Scientist: The target is a CBS domain-containing protein from Chloroflexota: MKLELVKNWMTHDVITITPETTLPEAHKLMADYRIRRLPVVKNGHLVGIVTRGDIRGAEASDATSLSVWELNYLLSNLKIKEIMTHHPIVISQEANIDEAAQLMLENKISGLPVVDYHGELVGIITESDIFRIVVQAWREVSADNVM

The starting antibody Fv, numbered sequentially along each chain, is: VH: EVQLVQSGPELKKPGASVKVSCKASGYTFTDYKLNWVRQAPGQGLEWMGWIRADTGEPTYADDFKGRFVFSLDTSVSTAYLQISSLKAEDTAVYYCERGGDADNWGQGTLVTVSS VL: DIQVTQSPSSLSASVGDRVTITCITSTDEYYILNWYQQKPGKVPKLLISGATNLQPGVPSRFSGSGSGTDFTLTISSLQPEDVATYYCLQTNPDAYTFGQGTKVEIK

The two are predicted to dock like this:
């Protein structure tokens, strides 16, 4: 397991947004691409992360005493920088998978943005990626035991 | 193997211009931005800025806005640093550096500005 | 602008000594901090990425620690080949900033 690097298992083609992206734009991107989280980048550098839960939470919290028109106006101008997780926990693409799993466990998070040596976003790794590794390792052990 | 090969040393007079090249190989040039770093004799490293290889868009550190121009030619995978109106304090080694999944520096280009 | 203050500016120590070099940054908003070694006449070499991640081929006597604004590079047992100038680098979306450097010598 110490020879398995994050870069070998991470998703490389990450869809991203900027701090100036509006909440409706981010919501549409998540729906169109069927994704649950969007890294937020500025000049290629990771500056935040937003989840589908963050967007749904922000939409729900504004719907109290406002008219439908007032609510739509406010939401259409809400920028992702106002709701995103600032200072997301990240991992290096050169890190071992066990380090990624440890960070997810310790911080109770399901996905980690992956950065290079300069803090630029290069990928994302998730609990599903960890589970795929575990499943593959169990199948290899079972095959060796049959042999 | 990733390599950054820079042009040779330059000796210039004050007021002249110089253009330093940094030729990249071993990777897809447009996938990474290139940094420029200056080191005057006996001094520390100074980040000058970067250029995005996918767009050609430069970003300059505050002290390097003006006489310093970053450019590139993607057809030959080469980045350039041009310094105009050279001053004696521009005497330094200039490095190009690529970030990403490896630590890659050019060998450095000594520019000497002397009367 | 972001400031990175590295200390000491120079030090002299004996072979086998424990050496510590510190960097203090003016902001904790962007926390990628790297450590570089530059031997005389050579290009800089990355030792530690992300404050704590030792690079392949770097001796285990090198370690990095710290978070937020305070960071430390430690050489647990100084060797003759460790004579160099050491730099920290803080990266962020708007600018990269090097520390002033620490020159390490053997006495």
């Amino acid at each position: 397991m110490k020879l398995e690097l994050v870069k070998n298992w991470m998703t490389h083609d990450v869809i991203t947004i900027t701090p100036e992206t509006t909440l409706p734009e981010a919501h549409k991107l998540m729906a169109d691409y069927r994704i649950r989280r969007l890294p937020v980048v500025k000049n290629g550098h990771l500056v935040g992360i937003v989840t589908r839960g963050d967007i749904r939470g922000a939409e729900a919290s504004d719907a109290t005493s406002l008219s439908v028109w007032e609510l739509n106006y406010l939401l259409s101008n809400l920028k992702i920088k106002e709701i995103m997780t600032h200072h997301p926990i990240v991992i290096s693409q050169e890190a071992n998978i066990d380090e990624a799993a440890q960070l997810m466990l310790e911080n109770k998070i399901s996905g980690l943005p992956v950065v290079d040596y300069h803090g630029e976003l290069v990928g994302i790794i998730t609990e599903s990626d960890i589970f795929r590794i575990v499943v593959q390792a169990w199948r290899e052990v079972s095959a060796d035991n049959v042999m | 193997e990733v390599q950054l090969v820079q042009s040779g040393p330059e000796l210039k007079k004050p007021g002249a211009s110089v253009k330093v090249s940094c030729k990249a190989s071993g990777y897809t040039f447009t996938d990474y931005k290139l940094n420029w770093v200056r080191q005057a004799p006996g001094q520390g490293l100074e980040w000058m800025g970067w250029i995005r290889a996918d767009t050609g868009e430069p970003t300059y550190a505050d002290d390097f806005k003006g006489r310093f121009v970053f450019s590139l030619d993607t057809s030959v995978s080469t980045a350039y640093l041009q310094i105009s109106s050279l001053k004696a304090e521009d005497t330094a080694v200039y490095y190009c550096e690529r970030g990403g999944d490896a630590d890659n520096w050019g060998q450095g280009t000594l520019v000497t500005v002397s009367s | 602008d972001i400031q990175v203050t590295q200390s000491p500016s120079s030090l002299s120590a004996s072979v086998g000594d424990r050496v510590t070099i510190t960097c203090i940054t003016s902001t904790d908003e962007y926390y990628i901090l790297n450590w570089y070694q530059q031997k005389p006449g050579k290009v800089p070499k990355l030792l530690i990425s992300g404050a704590t991640n030792l690079q392949p081929g770097v001796p285990s006597r090198f370690s990095g620690s710290g978070s937020g604004t305070d960071f430390t590079l430690t050489i647990s047992s100084l060797q003759p080949e460790d004579v160099a100038t050491y730099y920290c680098l803080q990266t962020n979306p708007d600018a990269y900033t090097f520390g002033q450097g620490t020159k390490v010598e053997i006495k």

Colleague: Every structure and binding outcome here comes from prediction, with nothing measured.

Scientist: What does light-chain P93→F do?

Colleague: It is computed to be strongly unfavorable. This CDR-L3 proline rests against target K42, H45 and V47, and its backbone hydrogen-bonds to target N43. With phenylalanine, no reliable complex is predicted, suggesting too little room for a large ring.

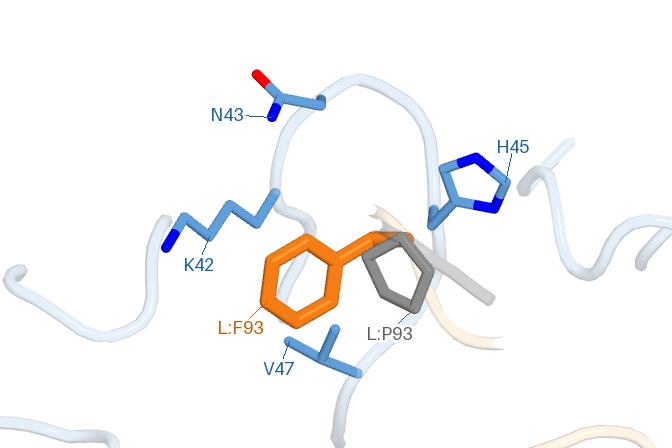
Light-chain P93→F, with the old side chain gray, the new one orange, and target K42, N43, H45 and V47 blue. Each close-up shows one of several predicted models, with close polar atoms joined by dashes; the text counts only contacts that most of the models share.

Scientist: And heavy-chain G99→H with light-chain T91→Y?

Colleague: That pair is also computed to be strongly unfavorable. The CDR-H3 glycine grazes target H118, while the CDR-L3 threonine packs against that histidine and hydrogen-bonds to its backbone. The variant has no dependable binding mode. Crowding is plausible, but either mutation could be responsible.

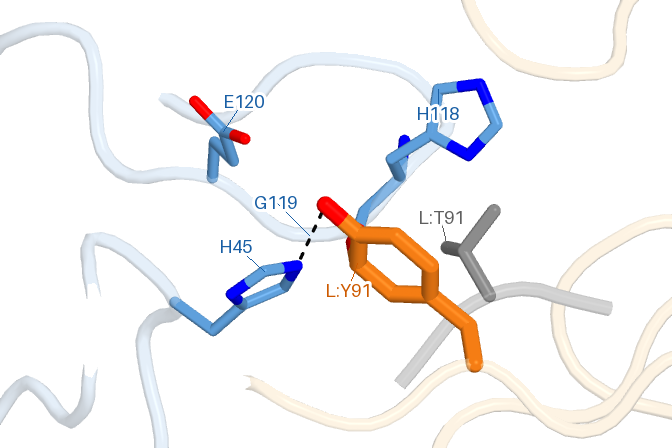
Light-chain T91→Y beside target H45, H118, G119 and E120.

Scientist: What about heavy-chain E97→I?

Colleague: It is computed to be unfavorable. The CDR-H3 glutamate hydrogen-bonds to target H118, which an isoleucine side chain cannot do. The variant's placement is uncertain, so the loss cannot be pinned on that bond.

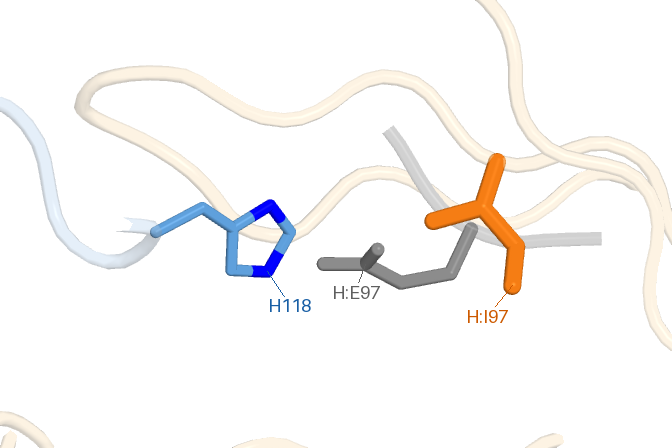
Heavy-chain E97→I near target H118.

Scientist: How does light-chain N92→H fare?

Colleague: The computed effect is neutral. Either residue at this CDR-L3 position only brushes target H45. Heavy-chain D101 loses its packing against target Q93 at no apparent cost, and the starting sequence remains the working design.

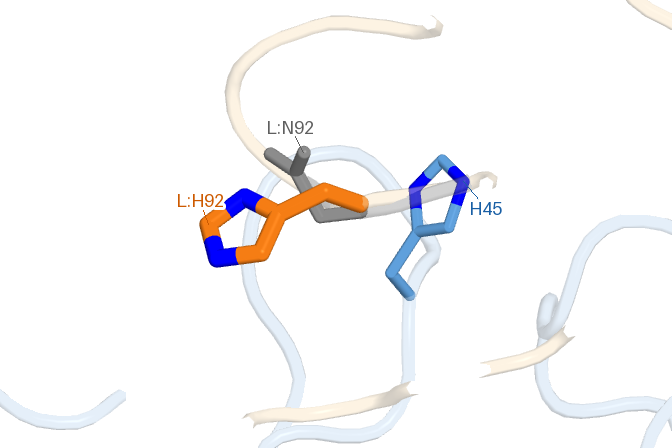
Light-chain N92→H near target H45.

Scientist: What of heavy-chain G99→T with light-chain Y31→Q?

Colleague: Together they are computed to be neutral, and neither is kept. Threonine packs against target H118, while glutamine in CDR-L1 gives up a faint contact with target H87. Light-chain Y30 gains hydrogen bonds to target H86 and the H45 backbone, but light-chain Y96 loses its hold on target H45. These changes may cancel.

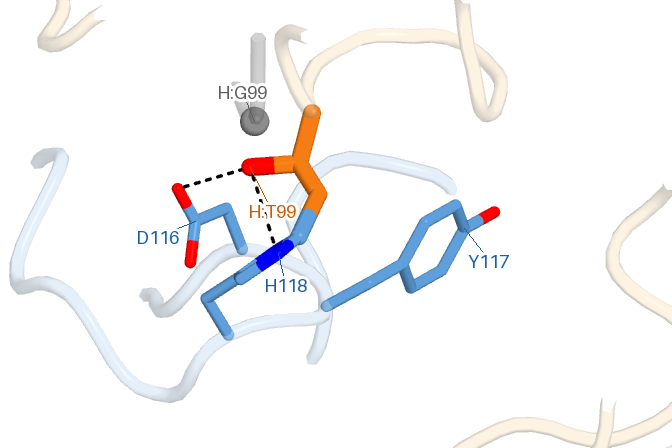
Heavy-chain G99→T beside target D116, Y117 and H118.

Scientist: And heavy-chain N35→Q?

Colleague: It is computed to make little difference and is not retained. Both amides in CDR-H1 just graze target H118. The bond from heavy-chain E97 to that histidine disappears, so the isoleucine variant probably suffers from more than losing this bond.

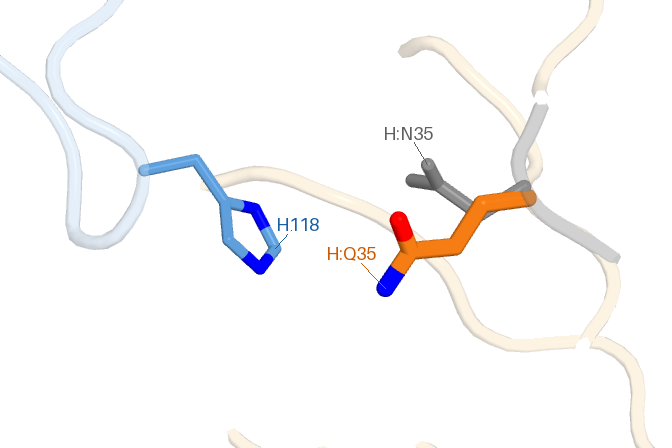
Heavy-chain N35→Q near target H118.

Scientist: What happens with light-chain D28→T?

Colleague: The computed result is neutral, leaving the working design unchanged. This CDR-L1 position loses a marginal contact with target H87. Heavy-chain K33 gains hydrogen bonds to target H45 and the N43 backbone, and heavy-chain W50 settles against target N43, without net benefit.

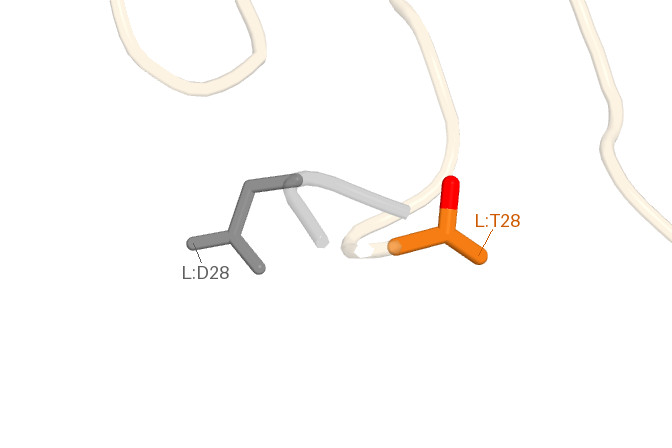
Light-chain D28→T, with the old binder laid onto the new pose.

Scientist: And light-chain Y30→F?

Colleague: This is computed to be favorable and enters the working design. The CDR-L1 tyrosine lies against target V47, whereas phenylalanine meets target L46 and P88. Removing the hydroxyl may let the ring sit more comfortably on this nonpolar patch.

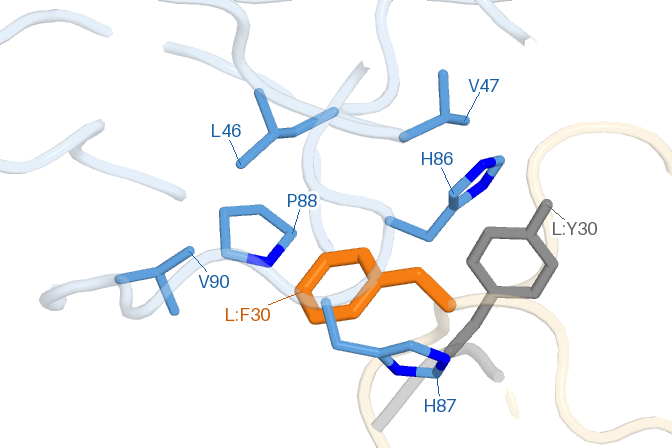
Light-chain Y30→F among target L46, V47, P88 and V90.

Scientist: What does light-chain P93→A do?

Colleague: Alanine is computed to be favorable and is carried forward too. It gives up proline's contact with target V47 but keeps the packing against K42 and H45 and the backbone bond to N43. Heavy-chain K33 and W50 gain contacts with target N43, while light-chain I32 loses target G119. Given the phenylalanine result here, a small residue seems to fit best.

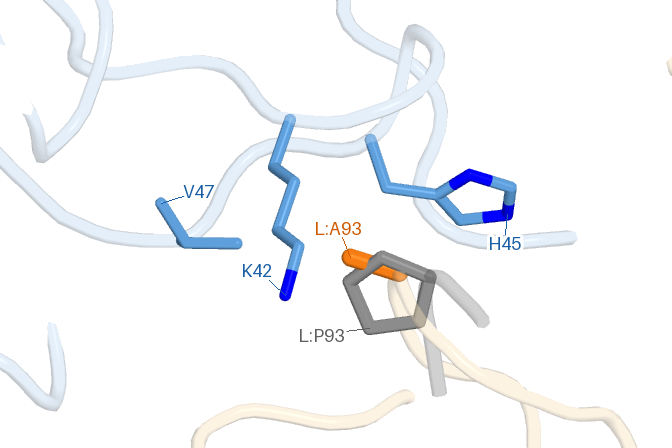
Light-chain P93→A beside target K42, H45 and V47.

Scientist: How about heavy-chain K33→L?

Colleague: It is computed to be strongly unfavorable. In the working design, this CDR-H1 lysine forms a salt bridge with target E120 and hydrogen-bonds to target H45 and the N43 backbone. Leucine can supply none of those bonds, which probably explains why no convincing complex emerges.

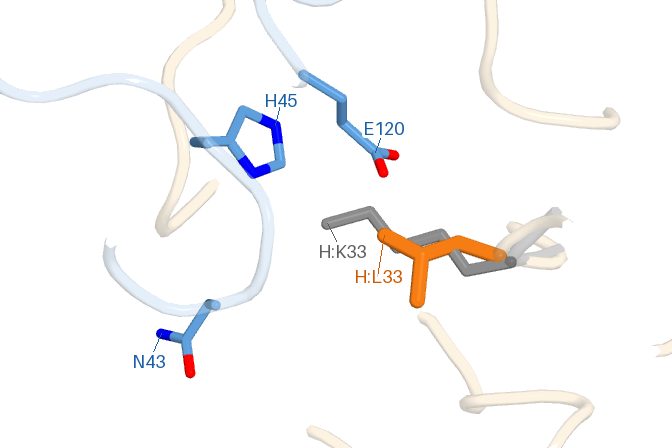
Heavy-chain K33→L, laid onto the earlier pose, with target N43, H45 and E120.

Scientist: And heavy-chain D103→A?

Colleague: That variant is computed to be neutral and is set aside. The CDR-H3 aspartate has no consistent target contact, and alanine only skims target Y117. Light-chain I32 regains target G119, to no evident advantage.

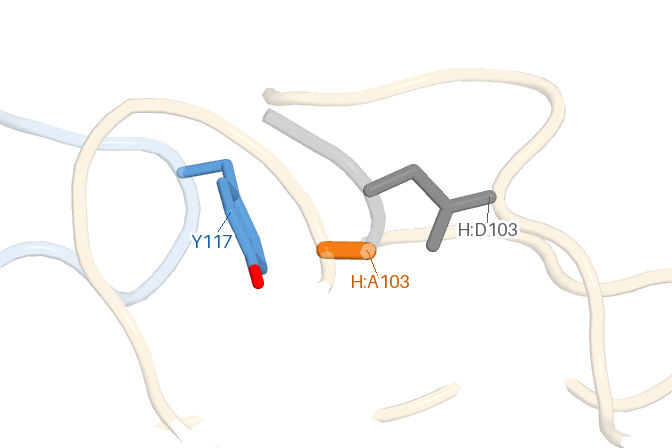
Heavy-chain D103→A near target Y117.

Scientist: What about heavy-chain D101→L?

Colleague: The computed effect is strongly unfavorable. This CDR-H3 aspartate packs against target Q93 and sits near the like charge of target E94. Removing that repulsion might seem helpful, yet the leucine variant cannot be placed reliably. The contacts do not explain so large a loss.

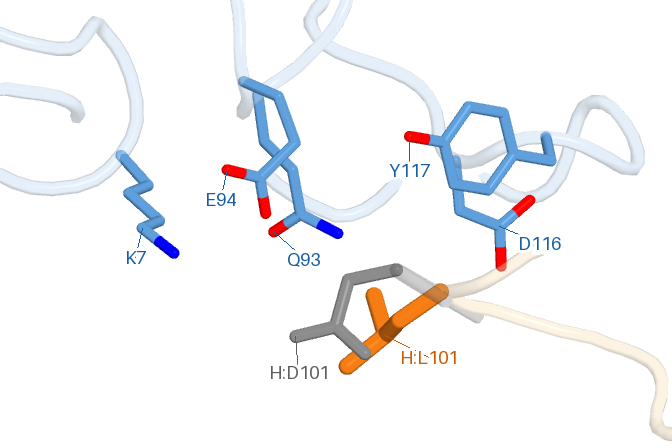
Heavy-chain D101→L among target K7, Q93, E94, D116 and Y117.

Scientist: How does light-chain F30→T compare?

Colleague: Threonine is computed to be unfavorable, so phenylalanine stays. The ring covers target L46, P88 and V90 in the working design, while threonine hydrogen-bonds to the backbone of target H86. That bond apparently cannot replace broad nonpolar packing.

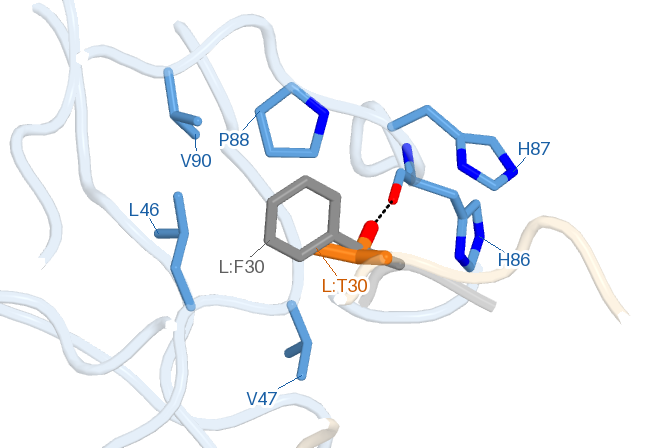
Light-chain F30→T beside target L46, H86, P88 and V90.

Scientist: And light-chain I32→E?

Colleague: It is computed to be strongly unfavorable. The CDR-L1 isoleucine leans on target H118, and glutamate leaves the complex poorly defined. Burying a charge without a suitable partner is a possible cause.

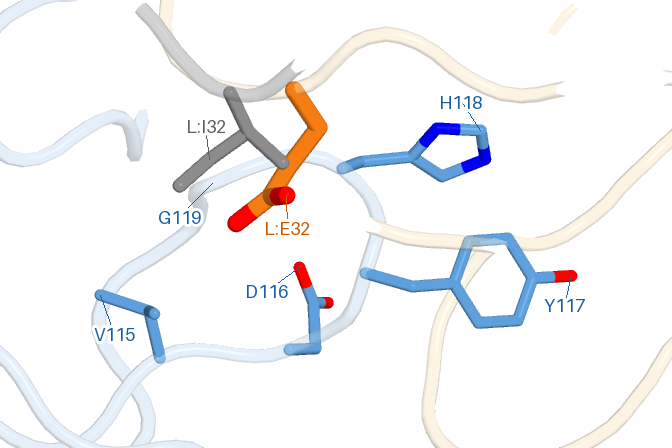
Light-chain I32→E near target V115, D116, H118 and G119.

Scientist: What does heavy-chain R98→L give?

Colleague: Another strongly unfavorable computed result, with no trustworthy pose. The arginine only grazes target H118, so direct contacts do not account for it. It may help shape CDR-H3.

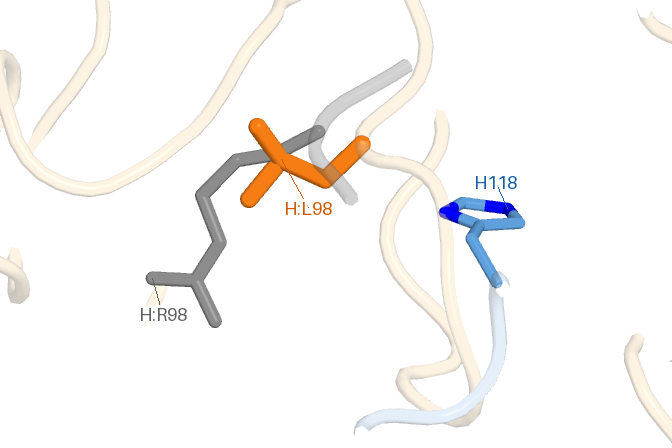
Heavy-chain R98→L, laid onto the earlier pose, with target H118.

Scientist: What about heavy-chain G100→F with light-chain F30→L?

Colleague: The combination is computed to be strongly unfavorable. The CDR-H3 glycine makes backbone hydrogen bonds to target D116 and Y117, and light-chain F30 covers target L46, P88 and V90. The variant has no clear binding mode. Added bulk could disrupt the close backbone approach, or leucine could pack less well, but the effects cannot be separated.

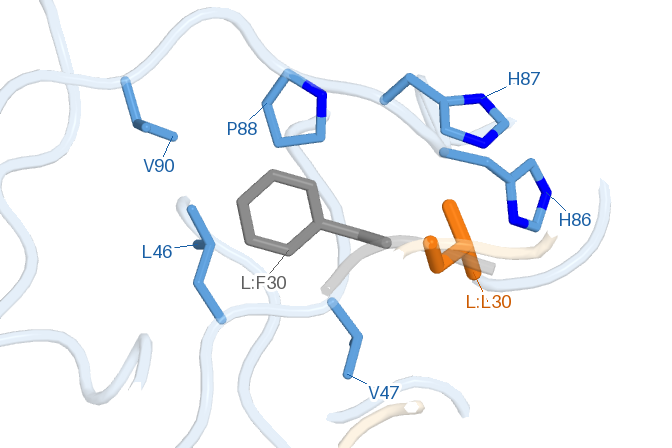
Light-chain F30→L, laid onto the earlier pose, with target L46, V47, P88 and V90.

Scientist: And light-chain I32→F with light-chain N53→R?

Colleague: Together they are computed to be favorable, and both are kept. Phenylalanine trades isoleucine's contact with target H118 for packing against V90, V115 and G119. In CDR-L2, where asparagine makes no lasting contact, arginine reaches target S92 and A95 and forms a salt bridge with E99.

Elsewhere, heavy-chain D101 gains a salt bridge with target K7, and light-chain F30 exchanges target V90 for V47. Target Y117 gains a hydrogen bond with the heavy-chain A102 backbone but loses those with heavy-chain G100 and light-chain Q55. Nonpolar packing and charge pairing may both help, though neither mutation can be credited alone.

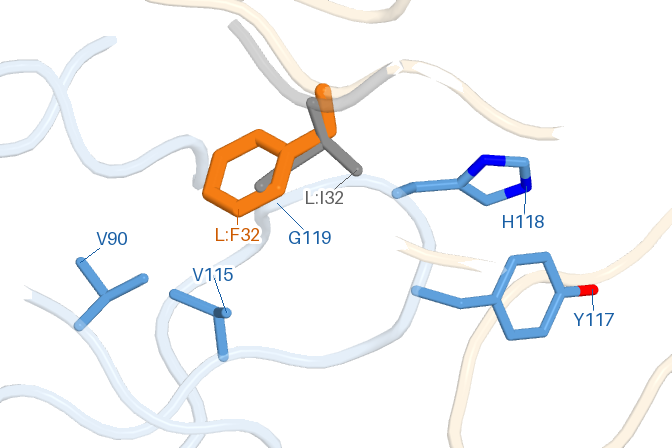
Light-chain I32→F among target V90, V115, H118 and G119.

Scientist: Which design is best overall?

Colleague: The one carrying light-chain Y30→F, I32→F, N53→R and P93→A, computed to be far more favorable than the start: VH: EVQLVQSGPELKKPGASVKVSCKASGYTFTDYKLNWVRQAPGQGLEWMGWIRADTGEPTYADDFKGRFVFSLDTSVSTAYLQISSLKAEDTAVYYCERGGDADNWGQGTLVTVSS VL: DIQVTQSPSSLSASVGDRVTITCITSTDEFYFLNWYQQKPGKVPKLLISGATRLQPGVPSRFSGSGSGTDFTLTISSLQPEDVATYYCLQTNADAYTFGQGTKVEIK

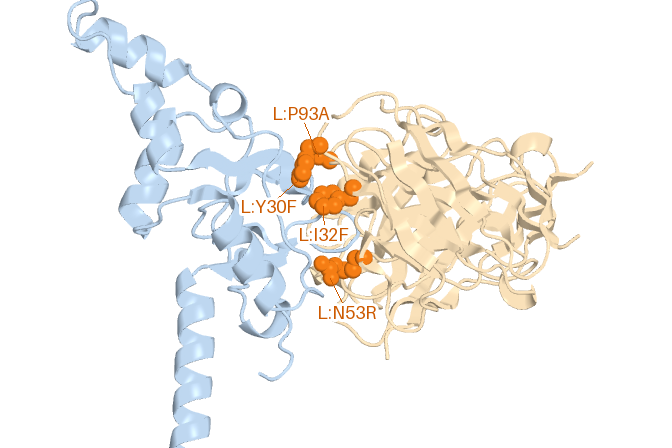
The final complex, with the target pale blue, the binder pale orange and the changed side chains as orange spheres.

Scientist: So what does this target want from a binder?

Colleague: The predictions favor a close fit around target D116 to E120, with nonpolar packing beside it. On the light chain, they favor phenylalanine at 30 against target L46 and P88, and a small residue at 93. As a pair, they favor an aromatic ring at light-chain 32 near target V90 and V115, and arginine at light-chain 53 facing target E99. The best design also retains light-chain T91 and Y96 against target H118, and light-chain D94 paired with target K42.

On the heavy chain, they favor positive K33 opposite target E120 and keeping E97, R98 and D101 charged, since nonpolar replacements at each of these positions fare worse. They disfavor a large ring at light-chain 93 and negative charge at light-chain 32. Bulky rings at heavy-chain 99 and 100 or light-chain 91 also look risky, though that evidence comes only from paired mutations.